The starting design is a nanobody that sits with all three CDR loops against a RelE/ParE family toxin from a type II toxin-antitoxin system of Cyclobacterium.

Target sequence: MSYKVIPTPNFKKLAKKLAKKYPSLKTDLQYLIETLVENPASGTPLGHNLYKIRMKISSKNRGKSGGARVITFLVTDDQEVYLLHIYDKSQLENLTKDQLVDLLKNAGL

Starting design: QVQLVESGGGLVQAEGSLRLSCLVSGDISGLPRMGWYRQAPGKQREFVARINPYGDTVYADSVRGRFTISKDNSKKTLYLQMGSLQPEDTAVYYCRLETFDTYWGQGTQVTVSS

Residues are numbered sequentially along each chain, not by an antibody scheme. The binder's Arg33 and Arg50 form salt bridges with the target's Asp78, while its Asn52 and Tyr54 meet the target's Tyr82. Binder residues Pro32, Pro53, Thr99 and Phe100 gather around the target's last two residues, Gly108 and Leu109.

All structures and binding changes here are computational predictions rather than observations. Each round mutates the working design, the best binder so far, and is judged against it.

## Round 1: position 30

Problem: What does Gly30Arg do in CDR1?

Solution: Predicted binding is essentially unchanged. Neither glycine nor arginine keeps steady contact with the target, so the added charge appears to find no partner. The starting design stays.

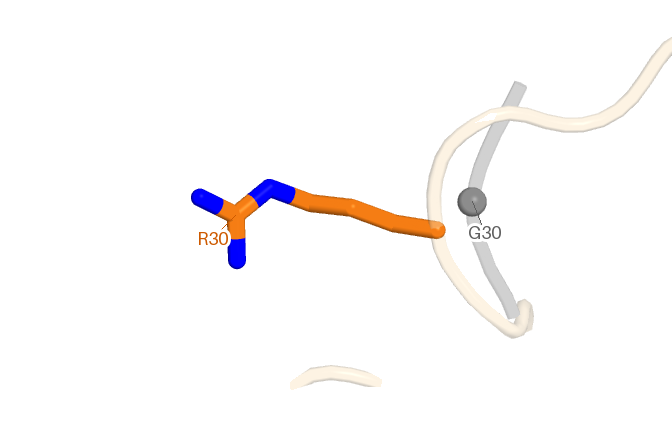
Gly30Arg, with no target residue near enough to draw; close-ups show old side chains in gray, new ones in orange and target residues in blue. Each close-up shows one of several predicted models, with close polar atoms joined by dashes; the text goes by what most predictions agree on, which may be fewer bonds.

## Round 2: position 50

Problem: How does Arg50Lys fare in CDR2?

Solution: It ranks far lower and is dropped. Arg50 packs and forms a salt bridge with the target's Asp78, whereas the lysine variant has no reliable pose. Charge alone seems insufficient; arginine's reach and broad hydrogen-bonding tip may matter.

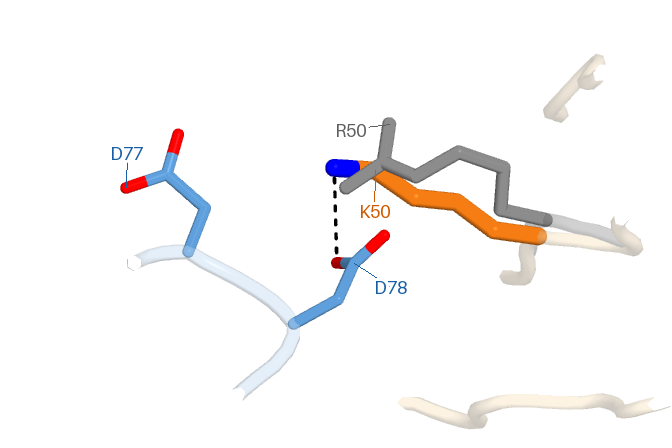
Arg50Lys with target residues Asp77 and Asp78.

## Round 3: positions 30 and 100

Problem: What happens when Gly30Arg joins Phe100Leu in CDR3?

Solution: Predicted binding improves, and both mutations enter the working design. Phe100 lay against the target's His48 and made a backbone hydrogen bond with Leu109; leucine instead rests on the target's helical Leu104, a natural hydrophobic partner. Arg30 now hydrogen-bonds to the backbone of the target's Asn106. Its neutral showing alone points toward Leu100, but the two may cooperate.

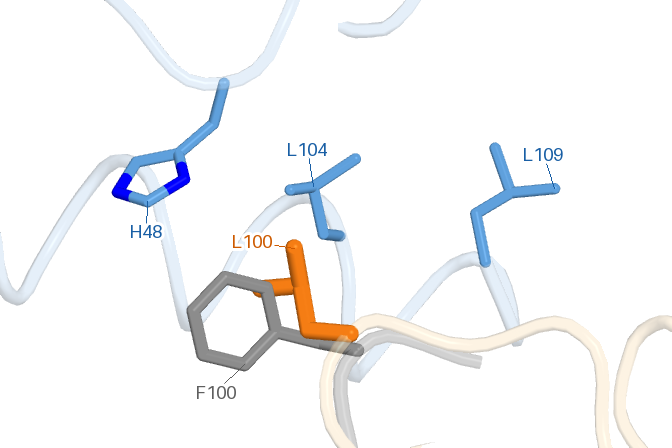
Phe100Leu with target residues His48, Leu104 and Leu109.

## Round 4: positions 53 and 54

Problem: What follows from Pro53Leu with Tyr54Met in CDR2?

Solution: The modelled interaction gets much weaker, and both are discarded. Pro53 touches the target's Gly108, while Tyr54 covers Ile6, Thr8, Pro9 and Tyr82 and hydrogen-bonds to the Ala107 backbone. The variant cannot be placed confidently. Losing either proline's rigidity or tyrosine's ring could be responsible.

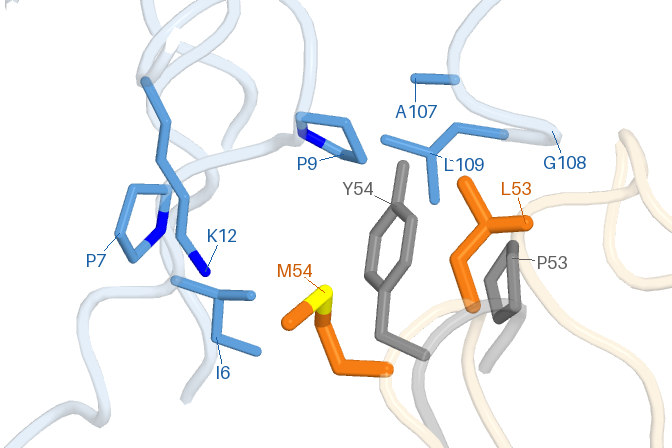
Pro53Leu and Tyr54Met, laid onto the earlier pose, with target residues including Ile6, Pro9, Ala107 and Gly108.

## Round 5: position 32

Problem: What is the effect of Pro32Phe in CDR1?

Solution: It is computed to be strongly unfavorable and is not kept. Pro32 nestles against the target's Gly108, but phenylalanine yields no dependable pose. The larger ring may crowd that spot, or the loop may need proline's constraint.

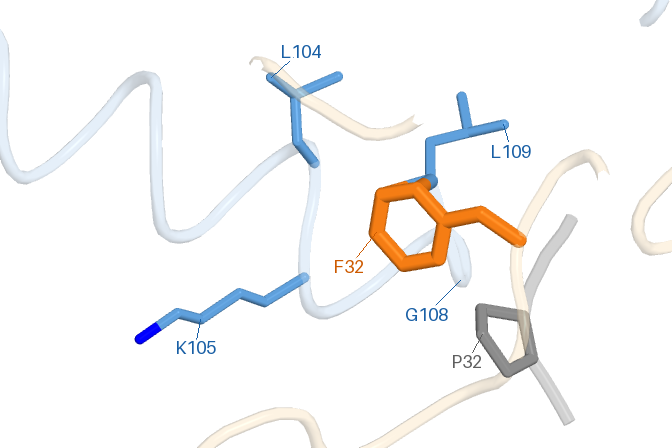
Pro32Phe with target residues Leu104, Lys105, Gly108 and Leu109.

## Round 6: position 32

Problem: And Pro32Tyr?

Solution: This also ranks far lower and is dropped. The proline contact with the target's Gly108 again gives way to an uncertain pose. A hydroxyl offers no rescue, consistent with a problem of size or loop shape.

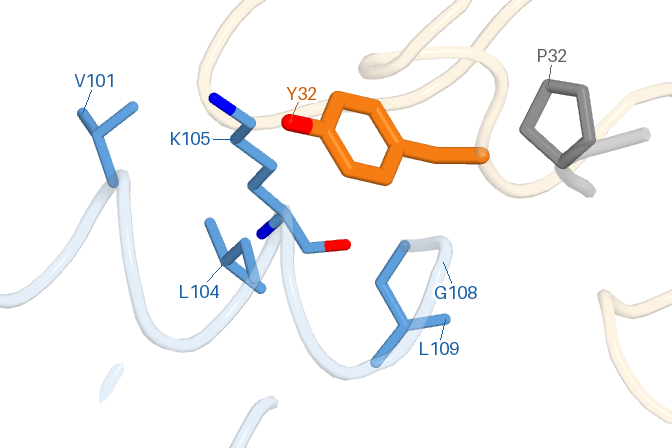
Pro32Tyr with target residues including Leu104, Gly108 and Leu109.

## Round 7: position 99

Problem: How does Thr99Phe fare in CDR3?

Solution: Predicted binding is greatly reduced, so threonine stays. Thr99 packs against the target's Leu109, while the variant finds no convincing placement. Phenylalanine often suits a leucine neighbor, but may lack room here.

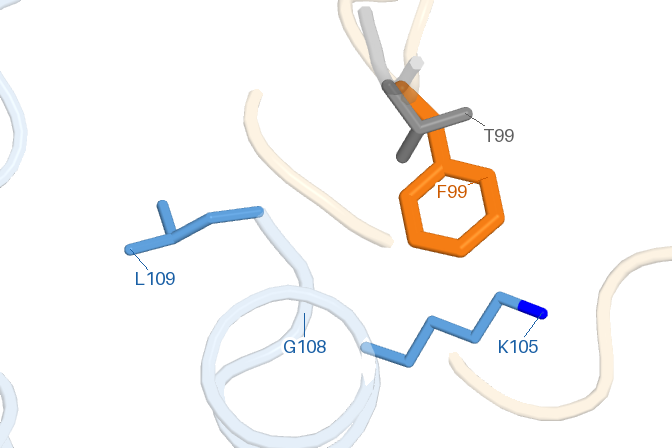
Thr99Phe with target residues Lys105, Gly108 and Leu109.

## Round 8: position 33

Problem: What does Arg33Trp do in CDR1?

Solution: The modelled interaction weakens sharply, and the mutation is rejected. Arg33 ties together the target's Asp78 by a salt bridge, Gly108 by a backbone hydrogen bond and Leu109 by packing. Tryptophan leaves the pose unresolved, plausibly because it is both uncharged and broader.

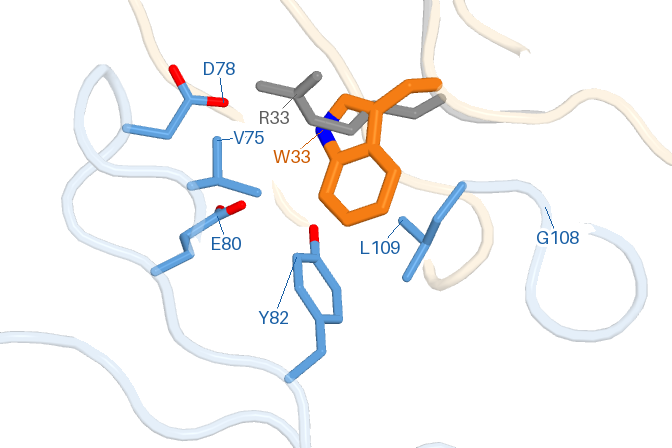
Arg33Trp, laid onto the earlier pose, with target residues including Asp78, Tyr82, Gly108 and Leu109.

## Round 9: position 58

Problem: What comes of Val58Leu in CDR2?

Solution: It ranks lower, so valine remains. Both side chains lie against the target's Asp78, and the binder's Arg33 even gains a salt bridge with the target's Glu80. These contacts do not explain the loss.

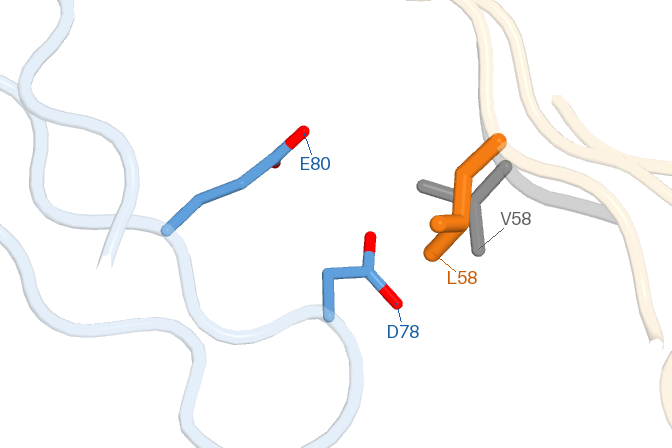
Val58Leu with target residues Asp78 and Glu80.

## Round 10: positions 52 and 58

Problem: How do Asn52Arg and Val58Ile fare together in CDR2?

Solution: The pair is computed to be highly unfavorable and is set aside. Asn52 hydrogen-bonds to the target's Tyr82 and Val58 touches Asp78; the variant has no trustworthy pose. Arginine may be too long for that hydrogen bond, but isoleucine's share is unknown.

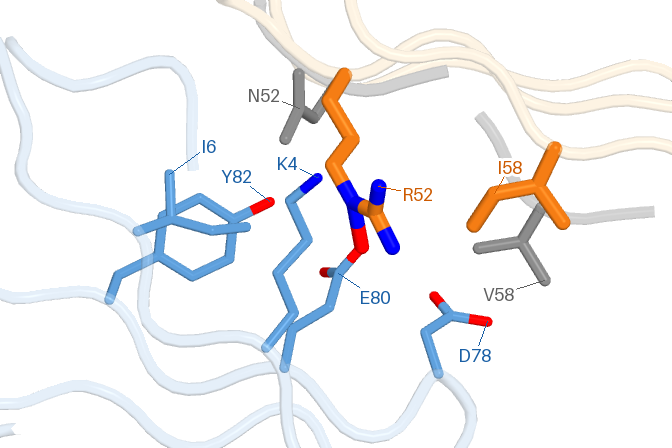
Asn52Arg and Val58Ile with target residues including Asp78, Glu80 and Tyr82.

## Round 11: position 56

Problem: What is the effect of Asp56Asn in CDR2?

Solution: Predicted binding is about the same, and aspartate stays. Its salt bridge with the target's Lys4 gives way to glancing contacts with Lys4, Ile6 and Glu80. The binder's Leu100 picks up the target's Val101, while Tyr54 loses the target's Thr8. The salt bridge appears dispensable.

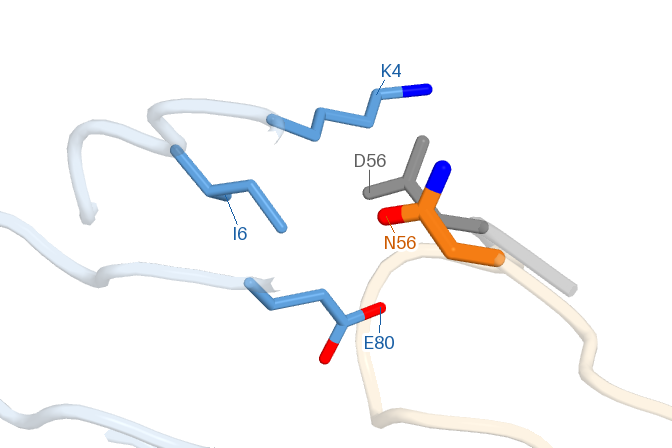
Asp56Asn with target residues Lys4, Ile6 and Glu80.

## Round 12: position 52

Problem: What happens with Asn52Leu?

Solution: The variant ranks far lower and is discarded, with no reliable pose. Leucine is close to asparagine in size but cannot make its hydrogen bond to the target's Tyr82, suggesting that polarity matters.

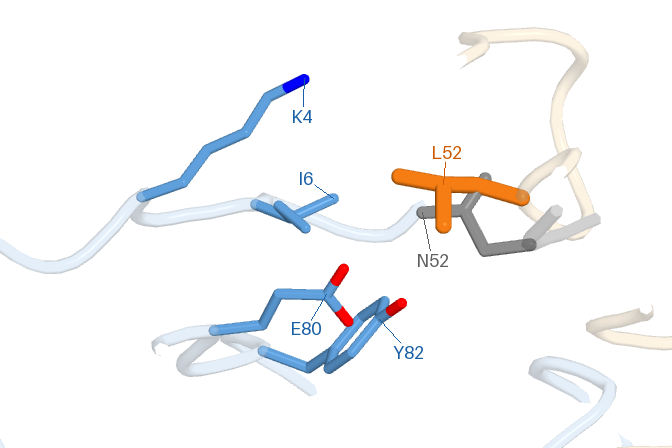
Asn52Leu with target residues Lys4, Ile6, Glu80 and Tyr82.

## Round 13: position 99

Problem: How does Thr99Met fare?

Solution: The modelled interaction gets much weaker, so Thr99 keeps its place against the target's Leu109. Flexible methionine, like phenylalanine, leaves the pose in doubt. The position may need threonine's small, branched shape or its hydroxyl.

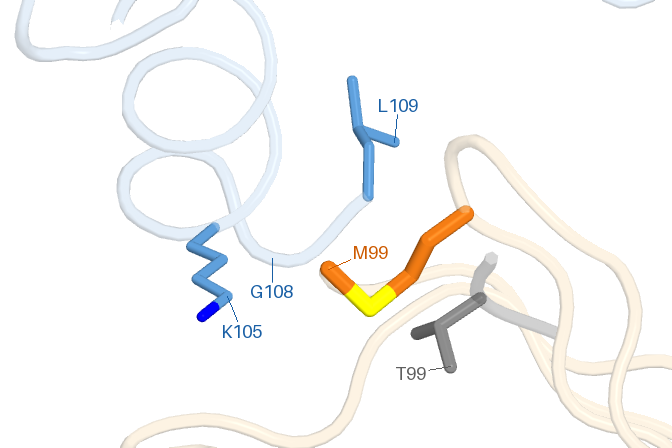
Thr99Met with target residues Lys105, Gly108 and Leu109.

## Round 14: position 52

Problem: What does Asn52Gly do?

Solution: Predicted binding is heavily reduced, and asparagine stays. The variant has no settled pose. Since glycine adds no bulk, crowding cannot explain every loss here; giving up asparagine's hydrogen bond to the target's Tyr82 is a likelier common cause.

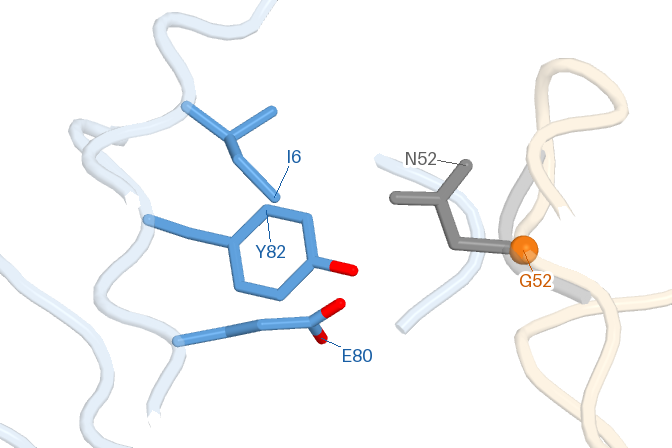
Asn52Gly with target residues Ile6, Glu80 and Tyr82.

## Round 15: position 100

Problem: What follows from Leu100Gln?

Solution: It ranks higher and joins the working design. Both residues pack on the target's Leu104, so the contacts leave the gain unexplained. Glutamine may suit a partly exposed spot by pairing a packing stem with a polar tip.

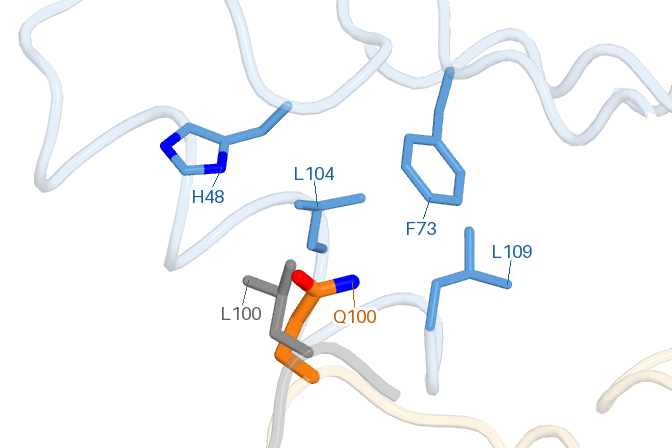
Leu100Gln with target residues His48, Phe73, Leu104 and Leu109.

## Round 16: position 98

Problem: How does Glu98Lys fare in CDR3?

Solution: The modelled interaction gets stronger, and the mutation is carried forward. Glutamate had no steady contact, whereas lysine packs and forms a salt bridge with the target's Asp77. Reversing the charge probably turns repulsion into attraction.

Elsewhere, the binder's Arg96 takes over Arg50's salt bridge with the target's Asp78. Arg33 gains packing on the target's Tyr82, and Pro53 on Leu109.

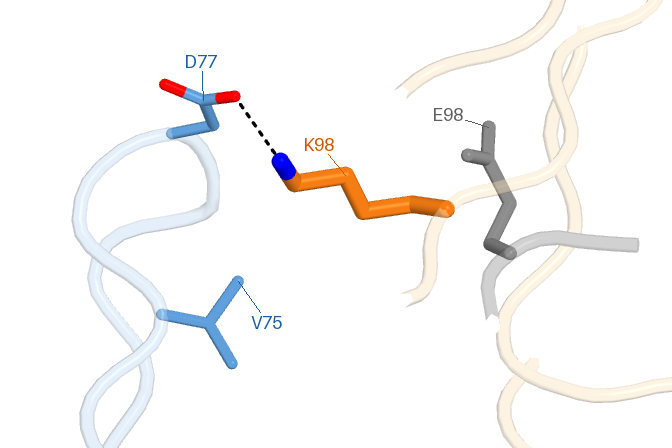
Glu98Lys with target residues Val75 and Asp77.

## Round 17: position 54

Problem: What comes of Tyr54Arg?

Solution: It is computed to be very unfavorable and is dropped. Tyr54 spreads over the target's Thr8, Pro9, Tyr82 and Ala107, hydrogen-bonding to the Ala107 backbone; arginine gives no credible pose. Together with the methionine-containing variant, this suggests the patch prefers a flat ring with a hydroxyl.

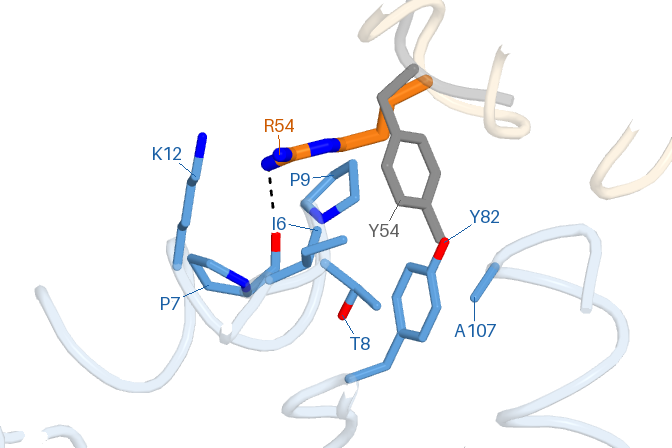
Tyr54Arg with target residues including Thr8, Pro9, Tyr82 and Ala107.

## Round 18: position 96

Problem: What is the effect of Arg96Ile in CDR3?

Solution: Predicted binding is reduced, so arginine stays. Isoleucine loses the salt bridge with the target's Asp78 and holds no steady contact. Arg50 reclaims that bridge, but Lys98 loses its own with the target's Asp77, and Gln100 loses the packing and backbone hydrogen bond it has by now with the target's His48. Arg96 may help position the whole loop.

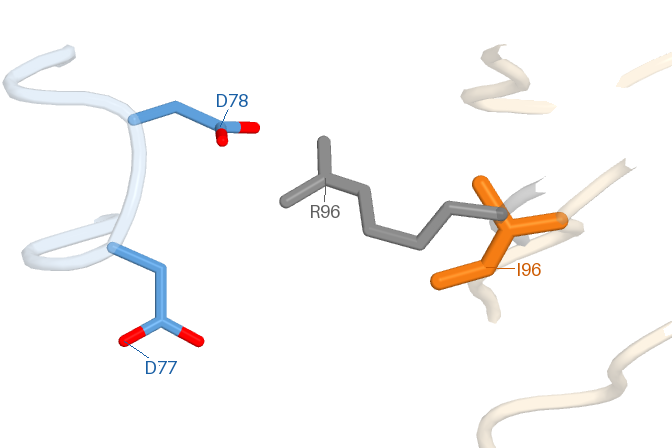
Arg96Ile with target residues Asp77 and Asp78.

## Round 19: positions 50 and 96

Problem: What happens when Arg50Asp joins Arg96Tyr?

Solution: The pair ranks far lower and is rejected, its pose undetermined. Arg50 had packed on the target's Asp78, hydrogen-bonded to its backbone and formed a salt bridge with Glu80, while Arg96 paired with Asp78. Removing both positive charges and adding a negative one probably conflicts with this acidic patch, though the two effects cannot be separated.

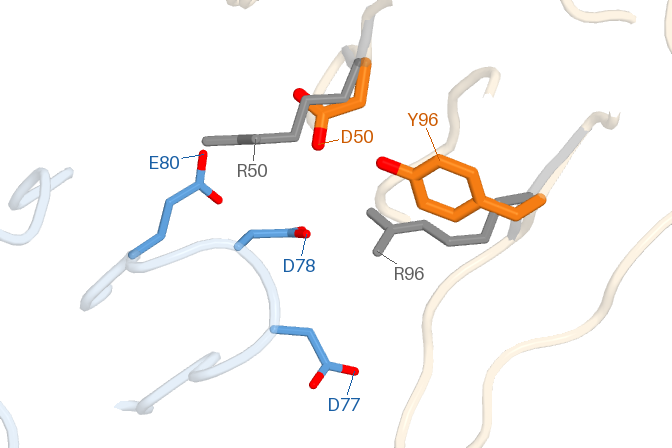
Arg50Asp and Arg96Tyr, laid onto the earlier pose, with target residues Asp77, Asp78 and Glu80.

## The resulting design

The best design overall is that of round 16, carrying Gly30Arg, Glu98Lys and Phe100Gln. It ranks far higher than the start, and its predicted interface is moderately confident.

Final design: QVQLVESGGGLVQAEGSLRLSCLVSGDISRLPRMGWYRQAPGKQREFVARINPYGDTVYADSVRGRFTISKDNSKKTLYLQMGSLQPEDTAVYYCRLKTQDTYWGQGTQVTVSS

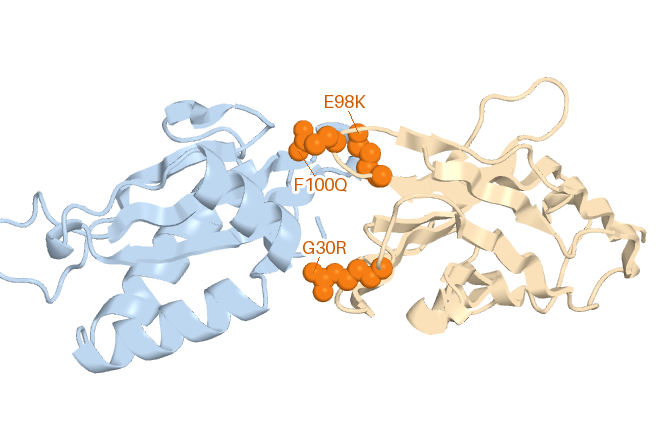
The whole final complex, with the target in pale blue, the binder in pale orange and side chains that differ from the start as orange spheres.

## What this target wants

The predictions favor positive side chains facing the target's acidic patch: Lys98 for Asp77, Arg96 for Asp78 and Arg50 for Asp78 and Glu80.

Around the target's Tyr82, they favor Asn52 as a small hydrogen-bonding partner, Tyr54 as an aromatic cover extending to Pro9 and Ala107, and Arg33, which also packs on Val75 and Leu109. Pro53 rests on the target's Gly108 and Leu109. At binder position 100 they prefer glutamine, which ends up against the target's His48 and hydrogen-bonded to its backbone. Arg30 holds no steady contact in the final model, and the charge on Asp56 seems optional.

The predictions argue against bulky replacements for the binder's Pro32 and Thr99, leucine at 58, giving up Arg33, Asn52 or Tyr54, and removing positive charge opposite the acidic patch. At position 50, even lysine is a poor predicted substitute for arginine.